# Side-chain requirements at a minibinder interface with a primase/polymerase domain

The surface covered by the binder lay on the N-terminal domain of a bifunctional DNA primase/polymerase. It comprised one face of a helix near the start of the target chain, together with neighbouring loops and short helical segments. The binder, an 85-residue miniprotein, met it mainly through its first two helices and adjoining loops.

Target sequence: MRAHLVTGAEREAAVRHWLLAALPDGERTAAAADWATRGVTVLPCGTLFSAARLPADIVASAAGSADWATIDRYLAASFDGPVFCTGDRGLYVALVPPSAVRTWTVPGVALLGRGSAVTVPAPGLTRDRTARPYWAVPMKSPGVLCLPEDVANIAHRGLRRGLSCG

Starting binder sequence: SEFLNFKQYPSTEEEIEANVRFLIRAMDLYEKGEITDGTKEFFVMQILAQISLEKVKEVAREQGRESGREELVEKLVAFAEEVAA

Computed backbone of the complex, before any changes:
């Protein structure tokens, strides 16, 4: 094998395969079809990743802005791992290691683990003017997840700023 | 540009088992011509950044025996050893 250069298409395909690996083998083809036709699929939490649900108003407060493009840039600067915005734009969902469940104590942020599932946009769907899930911070490589402390820091910043009245 | 990312959190047994199933699937996809050699290498490199080679080999062999895919698993192990070298 020559030099370890990976194209953007290969990276995106790698991310697709990794995310679908959260599902049993028999369910992966249908989930991939959902991504192709509907732009979203439902993936279980608790094995390959868990999901931290950041209320959008907490994230906006942390960023100091309600502007979606500004918020996305803030998130990209704050996280090395993947974050998507839900279709109703009420939440930003950060994918974290499943092990984060054991010590999760962040107020205002629900952590979805085993027994829960999330509706996940197809890798490659970024911000869109329509109300559907999109990746505010795409997954950079298979298995690269958000650090739980980065999620906690944003939540605390947003709560602190949200309590401050001007 | 960084090719590998390292996680600092230790993996649980369930995470290890799921990621090794992912690698066995990746080898199967490669053998069927559905992914490129570069994509296969990328998958293996990313998981080895999270899980030790020895643990991958141990779990992969167990999963291969349980699923009757011992030949595929030995190809994965050989490739993983090559990537780790």
């Amino acid at each position: 094998m020559r030099a370890h250069l990976v194209t953007g298409a290969e990276r995106e395909a790698a991310v697709r395969h990794w995310l679908l690996a959260a599902l049993p083998d028999g369910e992966r083809t249908a989930a991939a079809a959902d991504w192709a036709t509907r732009g979203v699929t439902v993936l279980p939490c608790g094995t390959l990743f868990s999901a931290a649900r950041l209320p959008a108003d907490i994230v906006a407060s942390a960023a100091g802005s309600a502007d979606w493009a500004t918020i996305d840039r803030y998130l990209a600067a704050s996280f090395d791992g993947p974050v998507f915005c839900t279709g109703d734009r009420g939440l930003y969902v950060a994918l974290v290691p499943p092990s984060a469940v054991r010590t999760w104590t962040v107020p205002g942020v629900a952590l979805l683990g085993r027994g829960s599932a999330v509706t996940v946009p197809a890798p490659g769907l970024t911000r869109d003017r329509t109300a559907r899930p999109y990746w505010a911070v795409p997954m950079k490589s298979p298995g690269v997840l958000c650090l739980p402390e980065d999620v906690a820091n944003i939540a605390h910043r947003g709560l602190r700023r949200g309590l401050s009245c001007g | 540009s960084e090719f590998l990312n390292f996680k600092q959190y230790p993996s649980t047994e369930e995470e290890i088992e799921a990621n090794v199933r992912f690698l066995i699937r990746a080898m199967d996809l490669y053998e069927k011509g559905e992914i490129t050699d570069g994509t296969k290498e990328f998958f293996v490199m990313q998981i080895l950044a999270q899980i030790s080679l020895e643990k991958v080999k141990e779990v992969a062999r167990e999963q291969g025996r349980e699923s009757g895919r011992e030949e595929l698993v030995e190809k994965l192990v050989a490739f993983a050893e090559e990537v780790a070298a």

All structures and binding outcomes were predictions drawn from computer models of the interface, and none was measured. Each trial altered the current lead, initially the starting binder, and was compared with it.

## Helix 2 and the target loop around Pro142

Trial 1 introduced p.Gly38Trp into binder helix 2, where the glycine had no consistent contact with the target. The variant's predicted binding paralleled that of the current lead, and the change was not kept. The tryptophan could not be placed with confidence, so its contacts remained uncertain.

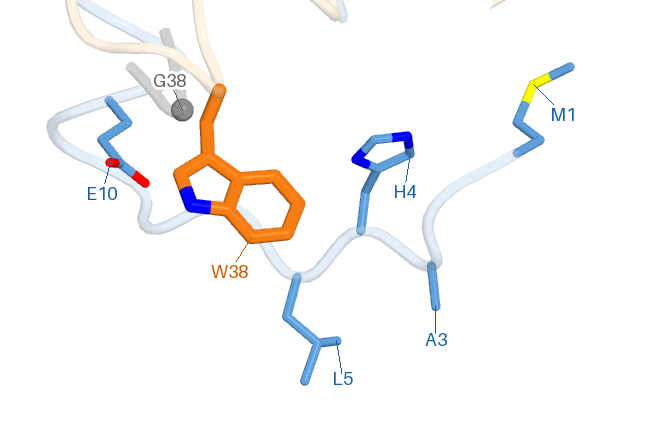
The p.Gly38Trp change, with the old residue in gray, the new in orange, and target Met1, Ala3, His4, Leu5 and Glu10 in blue. Dashes in these pictures mark polar contacts in a single prediction; the text goes by what most predictions agree on, which may be fewer bonds.

Trial 2 made p.Gln46Ser in the same helix, replacing a glutamine that only grazed target Ser141, Pro142 and Val144. With this change, the binder was predicted to grip the target far more tightly, and it became the current lead. Ser46 hydrogen-bonded to target Ser141 and to the backbone of Pro142, while also resting against that proline. Binder Gln50 gained its own hydrogen bond to the Pro142 backbone and packed against target Gly143. The short serine probably let the helix settle close enough to the loop for both residues to engage.

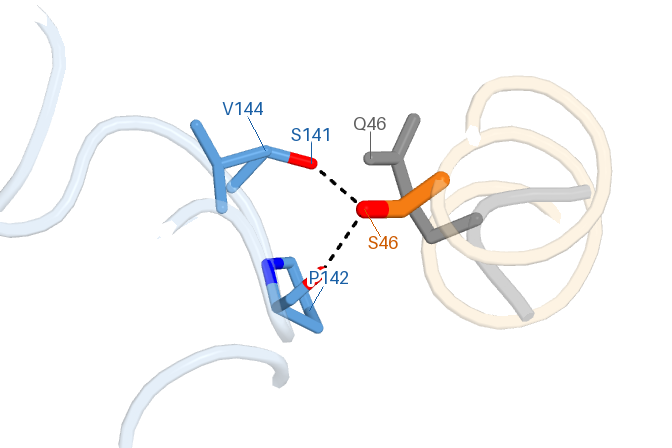
The p.Gln46Ser change beside target Ser141, Pro142 and Val144.

Trial 3, p.Ser46Asn, exchanged the hydroxyl bonded to target Ser141 and Pro142 for an amide. The computed effect was strongly unfavorable for binding, and serine stayed. Asn46 merely brushed those residues, and binder Gln50 lost its hold on the loop. Polarity alone was evidently insufficient; the site seemed to require the size and geometry of serine.

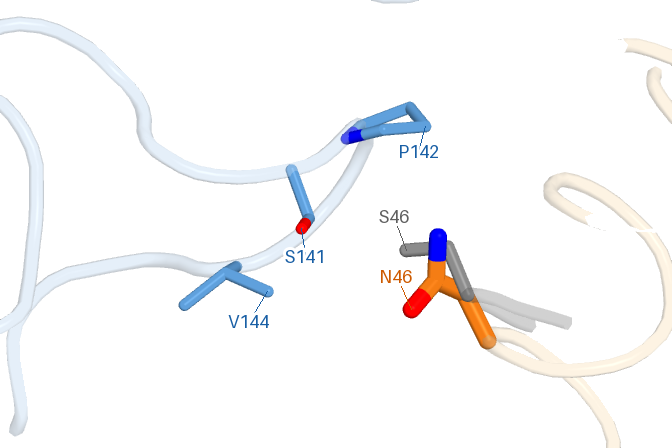
The p.Ser46Asn change beside target Ser141, Pro142 and Val144.

Trial 4 combined p.Phe6Asn + p.Ser46Ile. Phe6, in the binder's opening loop, had lain against target Asp80, Lys140 and Val144, while Ser46 had bonded to target Ser141 and Pro142. The pair made the modelled binding far worse and was discarded. No reliable pose emerged. Isoleucine could not supply serine's side-chain hydrogen bonds, and asparagine offered less nonpolar surface than phenylalanine, but neither change could be singled out.

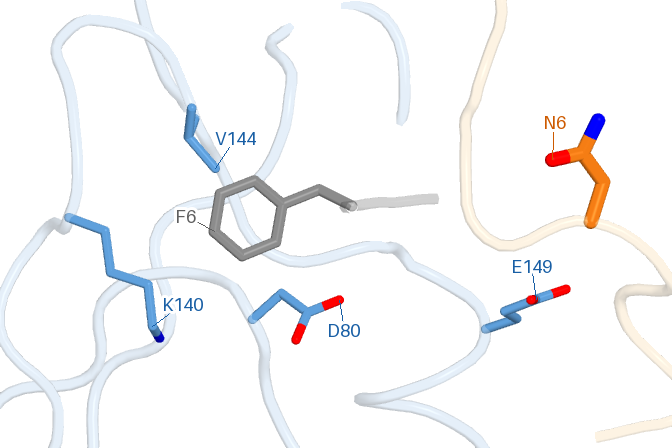
The p.Phe6Asn change, overlaid on the earlier design's pose, with target Asp80, Lys140, Val144 and Glu149.

## The target's first helix and its surroundings

Trial 5 placed p.Asn19Asp in binder helix 1, where the asparagine had hydrogen-bonded to target Trp18. In predicted binding, the variant greatly underperformed the current lead and was dropped. Its pose was too uncertain for contacts to explain the result. Because the two side chains are nearly alike in shape, the cost of partly burying a negative charge was a plausible cause.

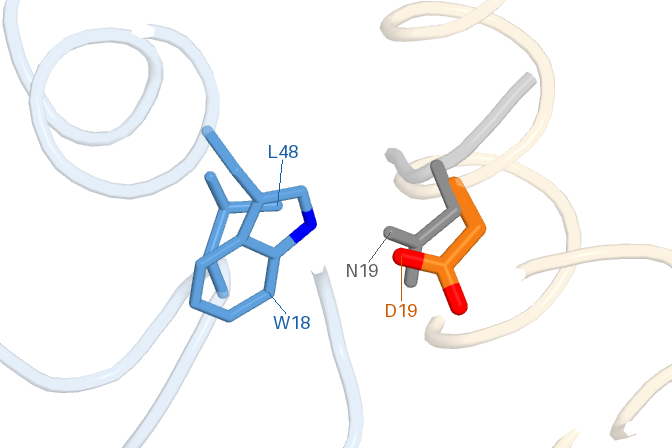
The p.Asn19Asp change near target Trp18 and Leu48.

Trial 6 paired p.Thr39Val + p.Ile47Leu in helix 2. Thr39 had packed against target Ala13 and Ala14, and Ile47 had lightly touched target Trp18 and Pro142. Once both changes were made, the binder was expected to hold the target more tightly, and it became the current lead. Val39 sat against target Glu10 and Ala14, whereas Leu47 skimmed target Pro142 and Gly143. A methyl in place of a hydroxyl may have suited the alanine surface, although the two contributions were not separated.

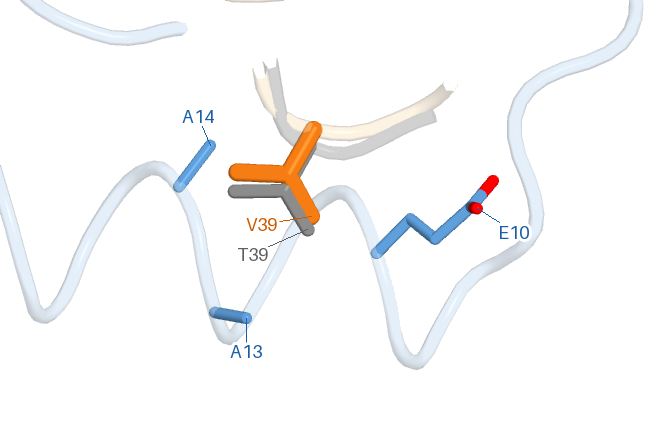
The p.Thr39Val change with target Glu10, Ala13 and Ala14.

Trial 7 tested p.Met45Ile at a helix 2 position in marginal contact with target Arg2. The predicted effect on binding was neutral, and methionine was retained. Ile45 found no lasting partner, and binder Phe6 lost its contact with target Lys140, suggesting that neither interaction mattered much.

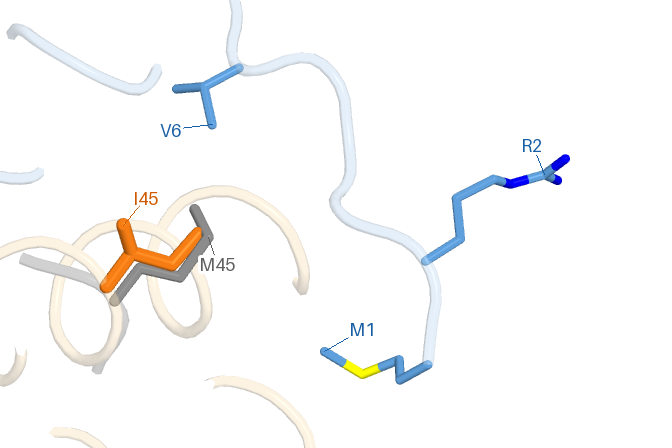
The p.Met45Ile change near target Met1, Arg2 and Val6.

## The contact face of binder helix 1

Trial 8, p.Glu14Asp, shortened an acidic side chain that had only just reached target Arg114. The binder was modelled to bind essentially no differently, so the current lead stood. Asp14 made no persistent target contact, and binder Phe6 again parted from target Lys140. Position 14 therefore appeared peripheral.

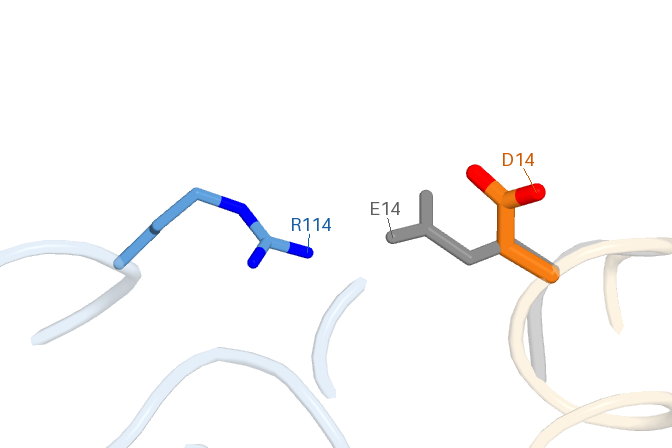
The p.Glu14Asp change with target Arg114.

Trial 9 introduced p.Phe22Arg, replacing a ring that had rested on target His17, Trp18 and Ala21. The variant's computed binding fell far short of the current lead's, and it was set aside. Arg22 hydrogen-bonded to the backbone of target Ala21 and packed against Ala21 and Leu48. Binder Phe43 and Glu82 gained contacts with target Trp18 and Met1, respectively, but binder Ser46 lost its bond to the target Pro142 backbone. The added contacts apparently could not offset that loss and the removal of aromatic packing.

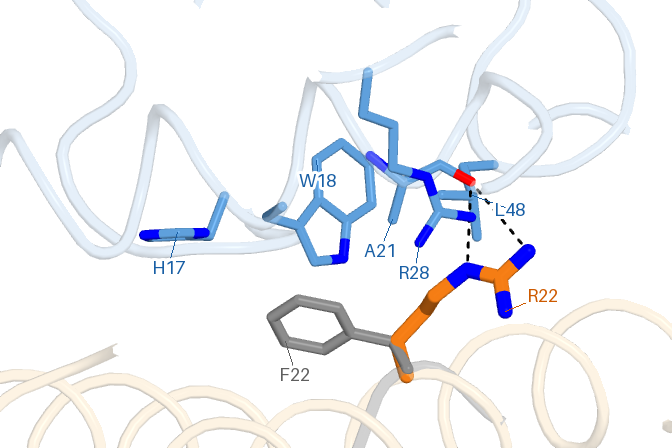
The p.Phe22Arg change among target His17, Trp18, Ala21, Arg28 and Leu48.

Trial 10 combined p.Glu2Tyr + p.Ala18Tyr. Glu2, in the opening loop, had no regular target partner, while Ala18 had grazed target Thr47 and Leu48. With both tyrosines, the binder was predicted to grip far more loosely, and neither was kept. Tyr2 remained unengaged, whereas Tyr18 packed against target Thr47 and hydrogen-bonded to target Arg114. These contacts did not explain the decline; crowding at position 18 was possible, but that change was not tested alone.

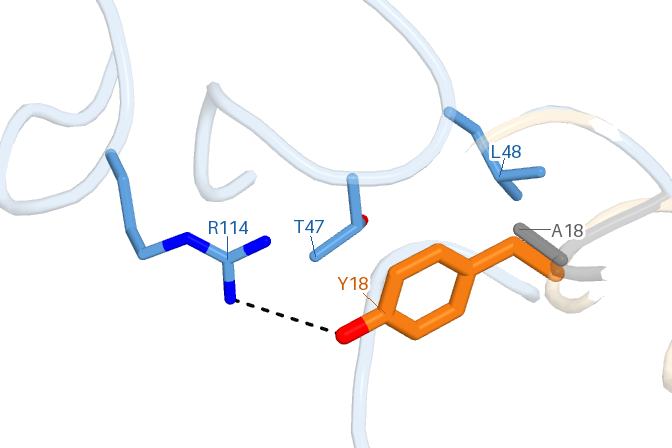
The p.Ala18Tyr change beside target Thr47, Leu48 and Arg114.

Trial 11 made p.Glu15Phe. The glutamate had lain against target Pro98 and hydrogen-bonded to both the backbone and side chain of target Ser99. The modelled effect was highly unfavorable for binding, and glutamate stayed. Phe15 packed against target Leu48 and Pro98, but the binder shifted, separating its Phe6 from target Lys140 and Val144 and its Lys7 from target Leu147. The carboxylate had probably fixed the binder's orientation through bonds that a phenyl ring could not form.

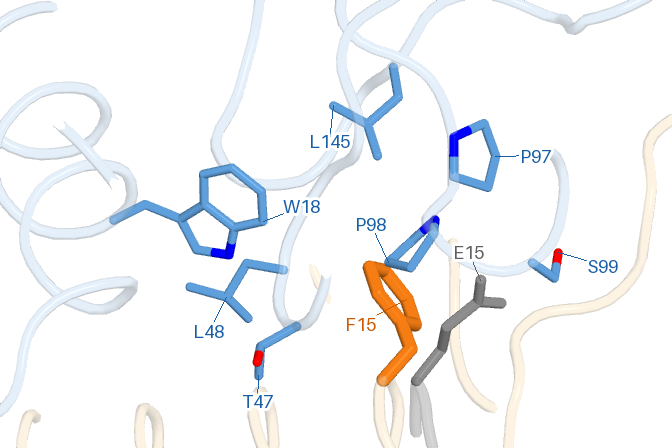
The p.Glu15Phe change with target residues including Leu48, Pro97, Pro98 and Ser99.

## Packing and charge along the target helix

Trial 12 introduced p.Phe43Met in helix 2, where the ring had contacted target Ala14, His17 and Pro142. The change was predicted to make the binder bind better, and it entered the current lead. Met43 kept the contacts with Ala14 and His17 but not Pro142. A slimmer, flexible side chain may have fitted the target helix more comfortably, though the contacts alone did not account for the gain.

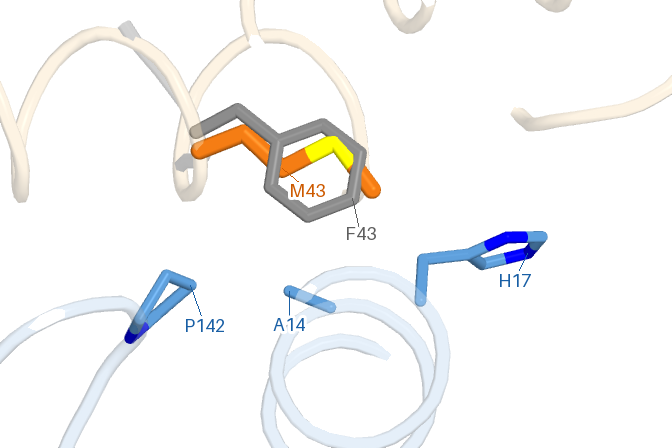
The p.Phe43Met change with target Ala14, His17 and Pro142.

Trial 13, p.Arg25Glu, reversed a charge in helix 1. The arginine had formed a salt bridge with target Asp25 while lying against the similarly charged target Arg28. The variant's predicted binding roughly matched the current lead's, and it was not adopted. Glu25 formed a salt bridge with Arg28; binder Ala18 gained packing against target Thr47, and binder Thr36 lost a hydrogen bond to target Glu10. With both charges available on the target, one ion pair seemed to substitute for the other.

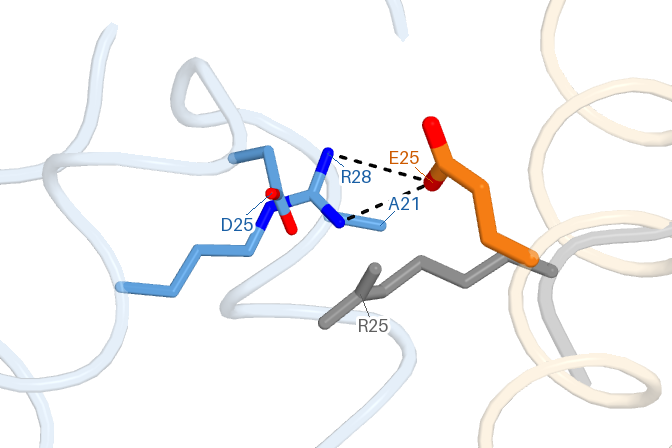
The p.Arg25Glu change near target Ala21, Asp25 and Arg28.

## Aromatic contacts with target prolines

Trial 14 placed p.Tyr9His in the binder's opening loop, where tyrosine had covered target Pro97, Leu147 and Pro148. After this change, the binder was expected to grip about as tightly as the current lead, which was retained. His9 still met both prolines, though not Leu147, so a smaller ring appeared sufficient.

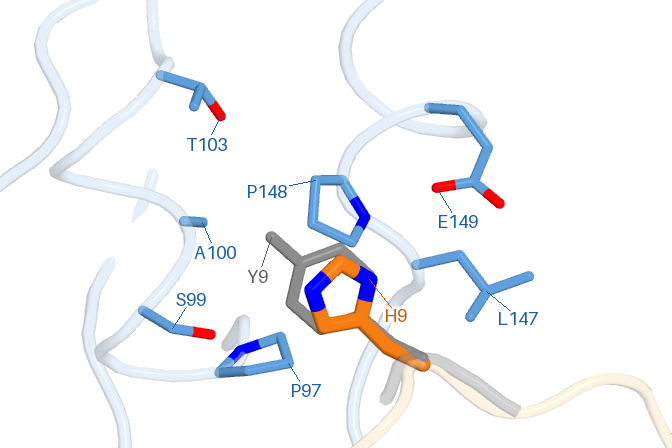
The p.Tyr9His change with target residues including Pro97, Leu147 and Pro148.

Trial 15 paired p.Phe42Leu + p.Glu82Lys. Phe42, in helix 2, had packed against target Val6, Arg11, Ser141 and Pro142, while Glu82, in helix 4, had no stable target contact. The computed effect on binding was neutral, and the pair was not carried forward. Leu42 contacted target Arg11, Ala14 and Pro142, and Lys82 brushed target Met1. Leucine plausibly preserved enough nonpolar packing, although opposing effects of the two changes could not be excluded.

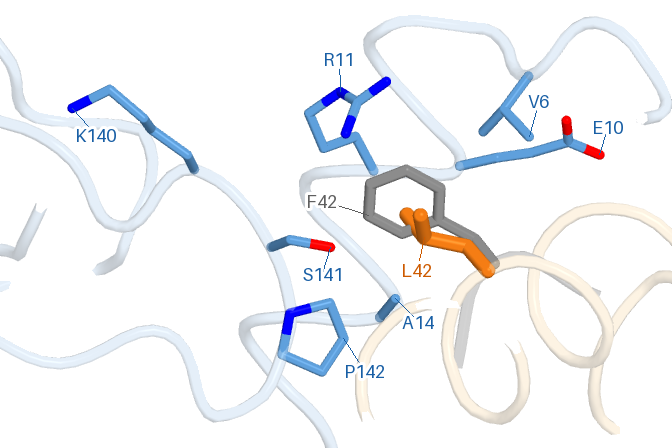
The p.Phe42Leu change with target residues including Val6, Arg11, Ala14 and Pro142.

## The interface as a whole

The best design overall came from trial 12 and carried p.Thr39Val + p.Phe43Met + p.Gln46Ser + p.Ile47Leu. It was predicted to bind far better than the starting binder, and its interface was modelled with confidence.

Final binder sequence: SEFLNFKQYPSTEEEIEANVRFLIRAMDLYEKGEITDGVKEFMVMSLLAQISLEKVKEVAREQGRESGREELVEKLVAFAEEVAA

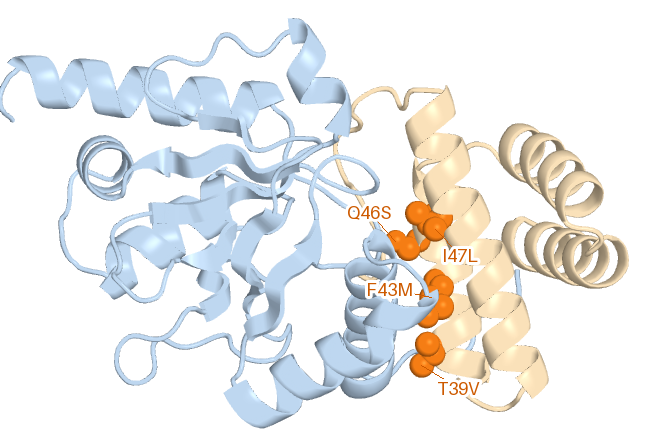
The final complex, with the target in pale blue, the binder in pale orange, and side chains differing from the start as orange spheres.

The predictions favored a binder with precise polar contacts: a small hydroxyl at position 46 for target Ser141 and Pro142, supported by binder Gln50; a glutamate at 15 for target Ser99; and a neutral amide at 19 for target Trp18. Against the target helix, they favored an aromatic ring at 22 and a flexible nonpolar methionine at 43. Valine at 39 and leucine at 47 were favored as a pair.

Binder positions 9, 14, 25 and 45 tolerated the alternatives tried, as did 42 and 82 together and, with an uncertain pose, 38. The models argued against larger side chains at 46, a negative charge at 19, arginine at 22 and phenylalanine at 15. Bulk at 18 and loss of the ring at 6 also warranted caution, although each was seen only alongside another change.